Side-chain changes in a minibinder against TraL

The target is TraL, a protein from Pseudomonadota bacteria. Its site spans several helices and neighbouring loops, mixing nonpolar patches with charged side chains and exposed backbone.

Target sequence: MIMKEVHFTMQGKGGAGKSFITSILAQYLKKRIGDKNVTCFDTDPINPTLSRYAALNPTIIHLLEDGKINSRHFDELMEIIETQDGIGVVDTGAGTFVPLMYYFSENHIAEYLFDCDVNLVIHVPIVGGQAFNDCLVVLDQIMSSMGCDVVIWLNHFQGKITNFTETKVYQENKEHIIGIMEIQNKDSDTFGKDLETMTKMNLTFDEVQNSTVFKGMERNRLKHFSREMFEALDNIPFIATLKDDDEPSS

The binder has 69 residues and three helices.

Starting sequence: ELTFDEFQELFYLLAKREEDDDDDSEEDSARFRELLSAFFQFLKARNSLGRSAKELYEMRRQRRERRKQ

All structures and binding outcomes here come from computation rather than measurement. Each step makes several changes to the best binder so far, called the working design, and is compared with it.

1. For the R33E+Y57D+R63L+R67Q variant, we'd expect binding to be far weaker than the starting design's. Binder Arg33 forms a salt bridge with target Asp134, whereas glutamate puts like charges together. Binder positions 63 and 67 give up their bridges to target Asp117, and binder Asp57 makes new hydrogen bonds but loses the one to target Met143. Poorer charge pairing is a plausible cause, and the starting design stays.

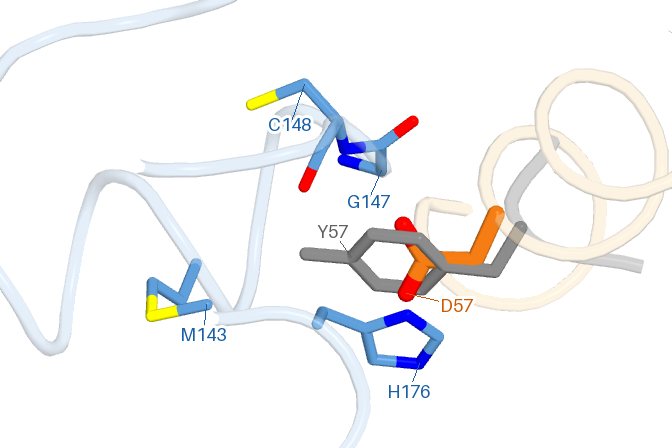
Y57D beside target Met143, Gly147, Cys148 and His176, with the old side chain gray, the new one orange and target residues blue. The close-ups each come from a single predicted structure, whose polar contacts are dashed; a bond that most other predictions lack is treated as absent in the text.

2. The F39I+F40Q variant is dropped, as it is predicted to bind worse. Both phenylalanines lie on binder helix 2, against a nonpolar patch. Binder Ile39 keeps target Val98 but loses Met101, while binder Gln40 trades target Phe97 and Met101 for a hydrogen bond to Ser144. That bond apparently does not repay the lost hydrophobic packing.

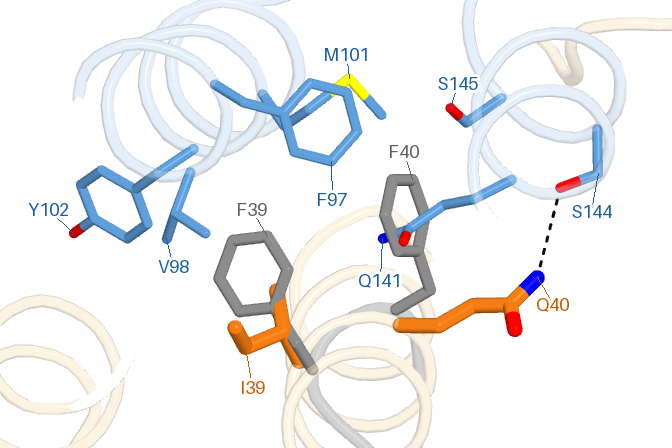
F40Q and F39I near target Phe97, Val98, Met101, Gln141 and Ser144.

3. F4M+L36D+L43V+R63Q: a far worse binder by prediction, and not kept. The variant cannot be placed reliably on the target, so only the old contacts offer clues. Binder Leu36 rests on target Val137, Val138 and Gln141, where burying an aspartate would probably be costly. Valine at binder position 43 may also fall short of target Met101 and Tyr102.

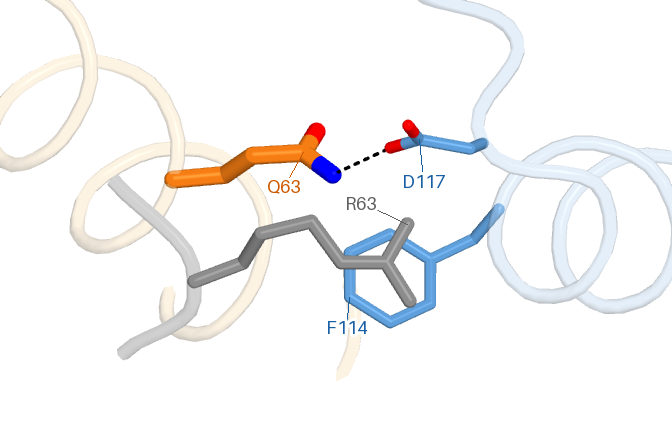
R63Q with target Phe114 and Asp117.

4. F4V+Q8D+F32M+L56E leaves the binder's modelled hold on the target far looser, and is discarded. Binder Phe4, Phe32 and Leu56, one on each helix, lie against target regions around Tyr102, Val138 and Ala110, respectively. None of their replacements keeps a stable contact, and the binder shifts. A new salt bridge from binder Asp8 to target Lys68 seems small compensation.

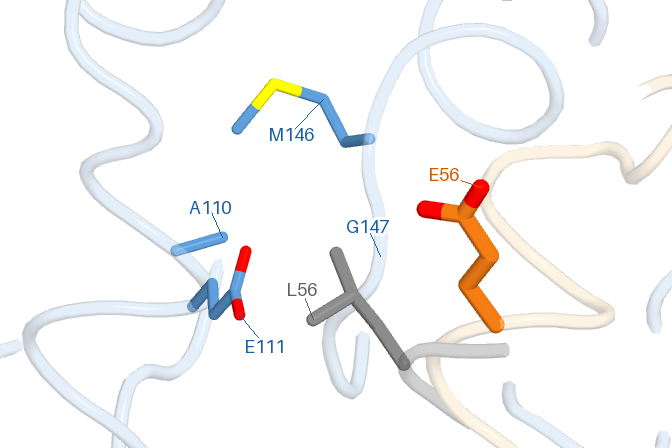
L56E near target Ala110, Glu111, Met146 and Gly147.

5. For the Q8F+E18K+S29G+Y57L variant, we'd expect much weaker binding, so the working design stands. Binder Phe8 finds target Val98, Pro99 and Tyr102, but polar links disappear elsewhere. The binder loses Glu18's salt bridge to target Lys13, Ser29's hydrogen bond to target Asp134 and Tyr57's bond to the target backbone at Met143. Together these losses may outweigh the added packing.

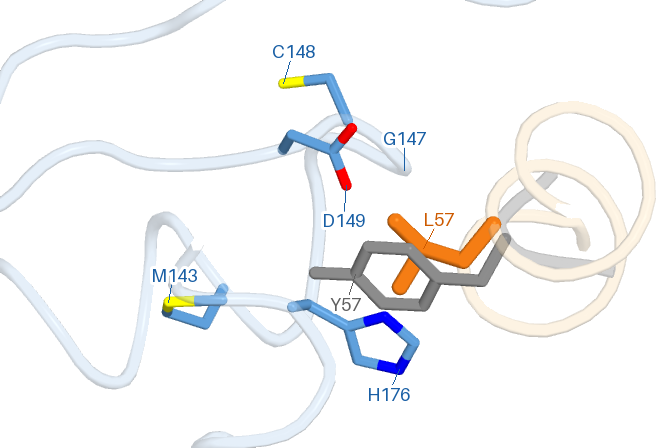
Y57L beside target Met143, Gly147, Cys148 and His176.

6. The Q8L+M59A variant brings no real gain or loss in predicted binding, and is not carried forward. On binder helix 1, Leu8 keeps target Ile69 and adds Val98 and Pro99. On helix 3, Ala59 still meets target Phe114 despite its small size. Either both positions are tolerant or their effects cancel.

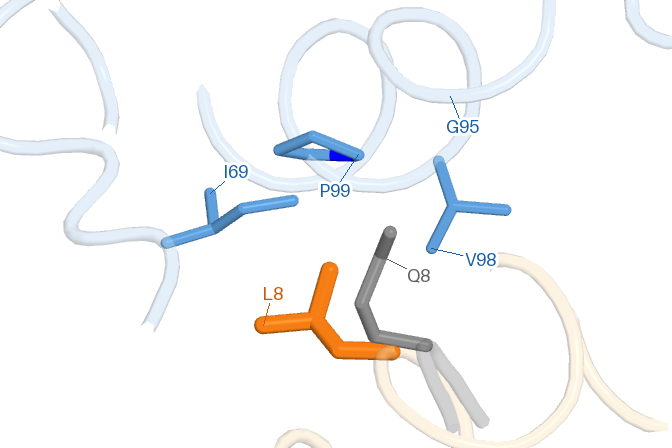
Q8L near target Ile69, Val98 and Pro99.

7. F39I+R60I: a worse binder in the model, and set aside. Binder Ile60 preserves the arginine's packing against target Phe114 and Cys148, but binder Ile39 again loses target Met101. As in step 2, binder Leu43 also parts from target Ser105. The repetition suggests that position 39 needs the ring's reach, although F39I is not tested alone.

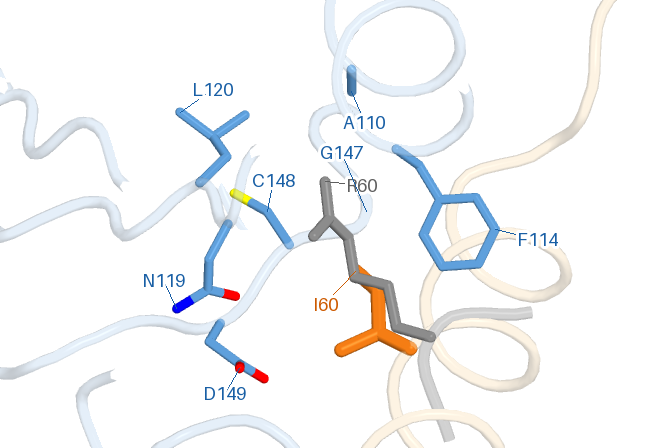
R60I among target Ala110, Phe114, Cys148 and Asp149.

8. F4Y+L36I leaves the predicted hold tighter, and both changes enter the working design. Binder Tyr4 stays on target Tyr102 but no longer covers Val98 and Pro99. Binder Ile36 keeps target Val137 and Val138 and, in this model, exchanges Gln141 for Phe97. Salt bridges also appear from binder Asp24 to target Lys13 and from binder Arg60 to target Asp149. Isoleucine may fit the nonpolar patch better, but the credit cannot be divided.

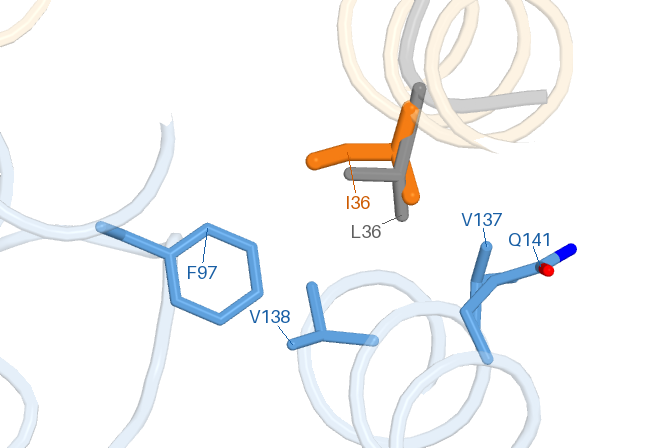
L36I with target Phe97, Val137, Val138 and Gln141.

9. For the F11H+S29R variant, we'd expect binding to be weaker than the working design's, so neither change stays. Binder Phe11 leans on target Val98, while the more polar histidine only grazes Gly95. Binder Arg29 hydrogen-bonds to target Gln130 instead of Asp134. The binder moves and its Tyr4 leaves target Tyr102, perhaps because helix 1 has lost a hydrophobic support.

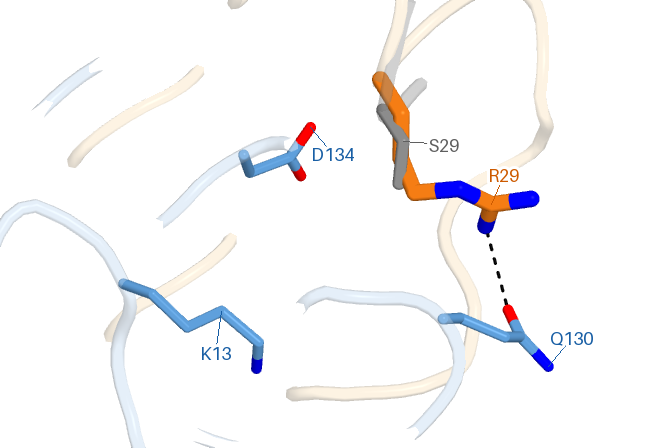
S29R near target Lys13, Gln130 and Asp134.

10. The N47F+L49A+R51E+Y57R variant is a keeper: predicted to bind better, it becomes the working design. Binder Phe47 replaces hydrogen bonds to target Ser105 and His108 with packing against Tyr102, Ser105 and Glu106. Binder Arg57 retains the tyrosine's partners and adds a hydrogen bond to the backbone of target Met146. Binder Ala49 makes only faint contact, and R51E removes a salt bridge to target Glu111, while binder Gly50 gains a backbone bond to target Ser145. The new packing and backbone bonds plausibly outweigh the losses.

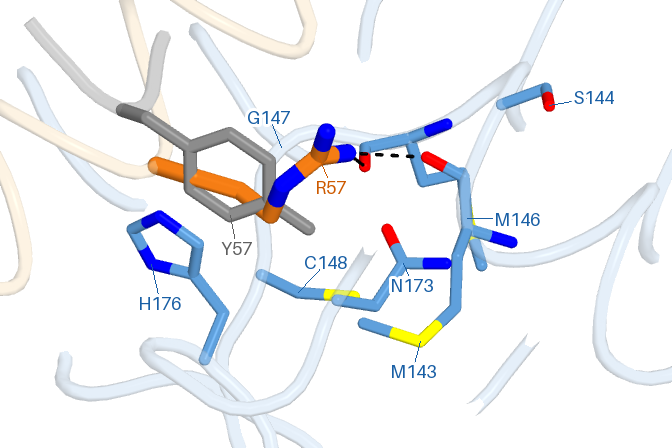
Y57R beside target Met143, Met146, Gly147, Cys148 and His176.

11. L43F+A53G+L56K+K68L: a worse binder by computation, and not adopted. Binder Leu56 covers target Ala110, Glu111, Phe114 and Gly147, of which lysine keeps only Glu111. Binder Gly53 loses target Met146, and binder Phe43 exchanges target Tyr102 for Ser145. Although binder Leu68 reaches target Pro237, the start of helix 3 is probably less well seated, and glycine may also destabilize it.

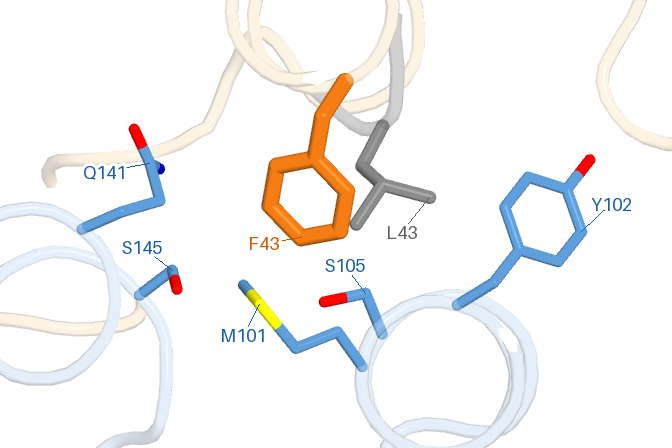
L43F near target Met101, Tyr102, Ser105 and Ser145.

12. S29Y+R67N leaves the computed hold looser, and the working design is unchanged. Binder Tyr29 lies against target Lys13 and Ala131 but gives up serine's hydrogen bond to Asp134. Near the end of helix 3, the short Asn67 only brushes target Ile239 and Leu242, where arginine rests more fully. Either loss could account for the result.

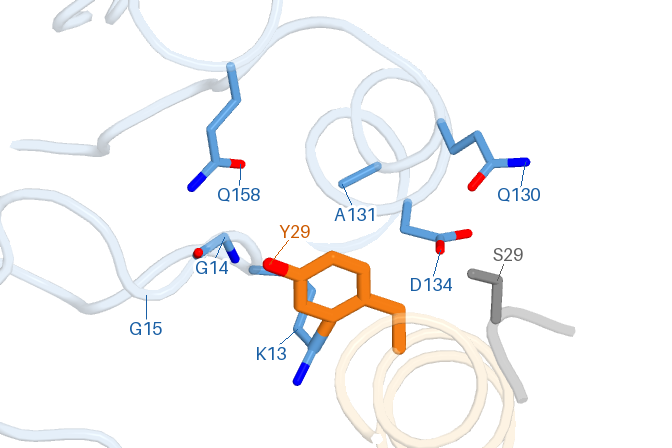
S29Y among target Lys13, Gln130, Ala131 and Asp134.

13. For the Y4R+K68Q variant, we'd expect weaker binding, and it is passed over. Binder Tyr4 meets the ring of target Tyr102, whereas arginine finds no lasting partner. Binder position 68 goes from no stable contact to skimming target Pro237, Phe238 and Leu242. The lost aromatic contact seems the likelier cause.

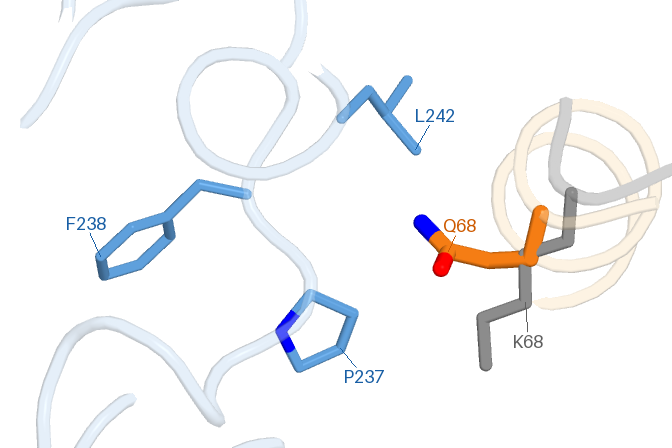
K68Q near target Pro237, Phe238 and Leu242.

14. The R33A+S52R variant is dropped, since it binds worse in the model. Alanine at binder position 33 loses the salt bridge to target Asp134 and most of the packing along Asn133, Asp134 and Val137. Binder Arg52 gains a bridge to target Glu111, where serine has no steady partner. The exchange suggests that a salt bridge supported by packing is worth more than one alone.

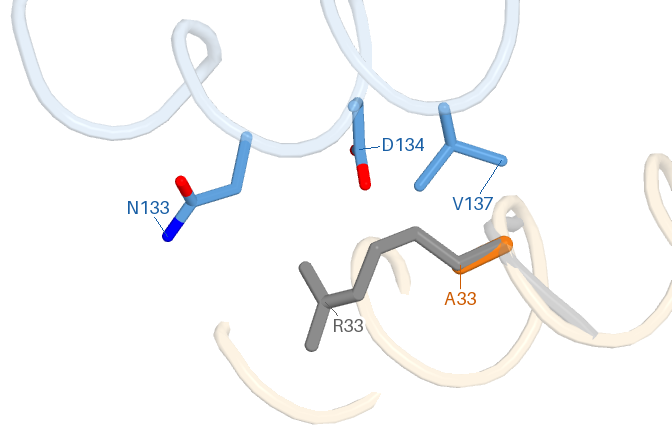
R33A beside target Asn133, Asp134 and Val137.

15. F32R+F47N+R61Q+R64H: a far worse binder by prediction, and discarded. Binder Phe32 nestles among target Gly12, Lys13, Asp134 and Val138, but arginine keeps only Lys13, whose charge should repel it. Binder Asn47 trades packing for hydrogen bonding to target Ser105. Binder His64 loses target Asp149 and Pro237, while position 61 has little contact to lose. The damage is probably shared.

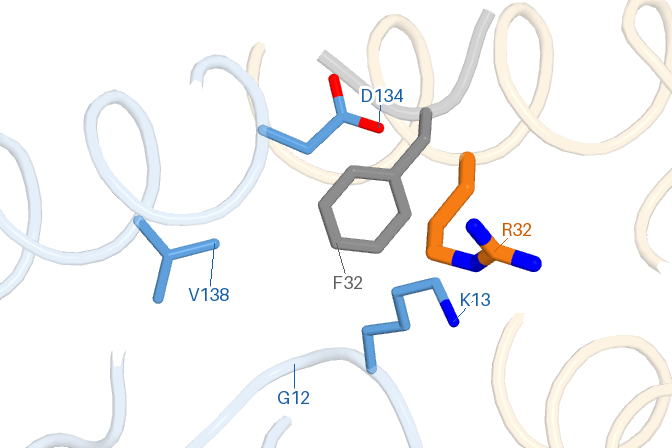
F32R with target Gly12, Lys13, Asp134 and Val138.

16. S25P+R63L leaves the predicted hold about as it was, and is not carried forward. Binder Pro25, in a loop, settles against target Gln130, which serine hardly reaches. Binder Leu63 stays on target Phe114 but loses the hydrogen bond to its backbone and the salt bridge to Asp117. These polar links appear dispensable here, hinting that the loss in step 1 owes more to the other changes.

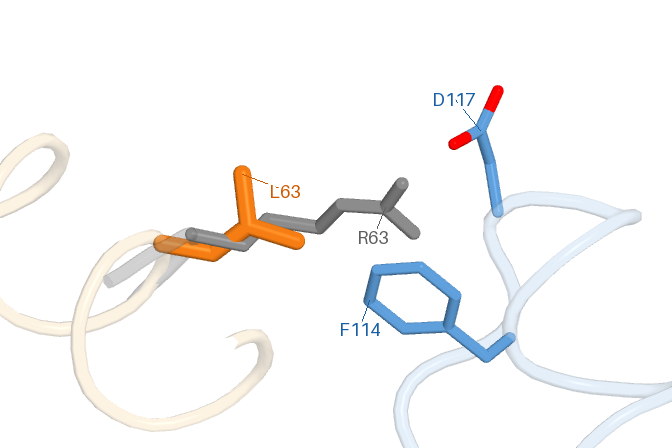
R63L beside target Phe114 and Asp117.

The best design overall is that of step 10, carrying F4Y+L36I+N47F+L49A+R51E+Y57R. It is predicted to bind far better than the starting design, with a confidently modelled interface.

Final sequence: ELTYDEFQELFYLLAKREEDDDDDSEEDSARFRELISAFFQFLKARFSAGESAKELREMRRQRRERRKQ

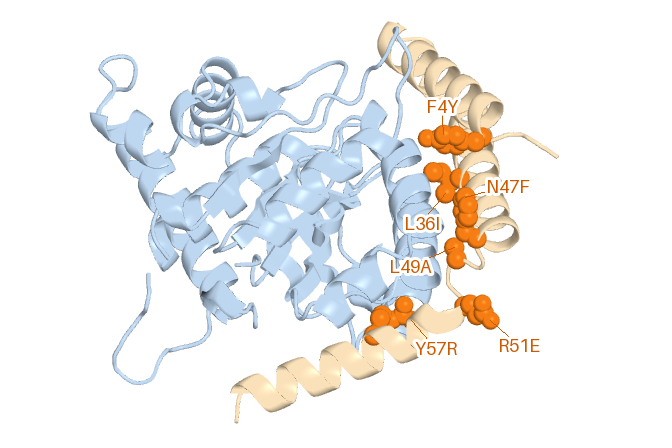
The final complex, with the target pale blue, the binder pale orange and side chains that differ from the start as orange spheres.

The predictions favor a hydrophobic face along binder helix 2: phenylalanines at 32, 39, 40 and 47, with Ile36 and Leu43, covering the target around Val98, Met101, Tyr102 and Val138. They also favor aromatic rings at binder positions 4 and 11, and the nonpolar Ala53 and Leu56 on helix 3. Because the changes come in groups, each preference is an inference.

Around this core, the models favor a small hydrogen-bonding residue at binder position 29 and arginine at 33, both facing target Asp134. Binder Arg57 supplies a long donor for the target backbone at Met143 and Met146, while binder Glu18 and Arg64 pair with target Lys13 and Asp149. Binder positions 8, 25, 59 and 63 appear more tolerant. For predicted binding, the things to avoid are shrinking the core rings, putting polar or charged groups on the nonpolar patches, and placing like charges beside target Lys13 or Asp134.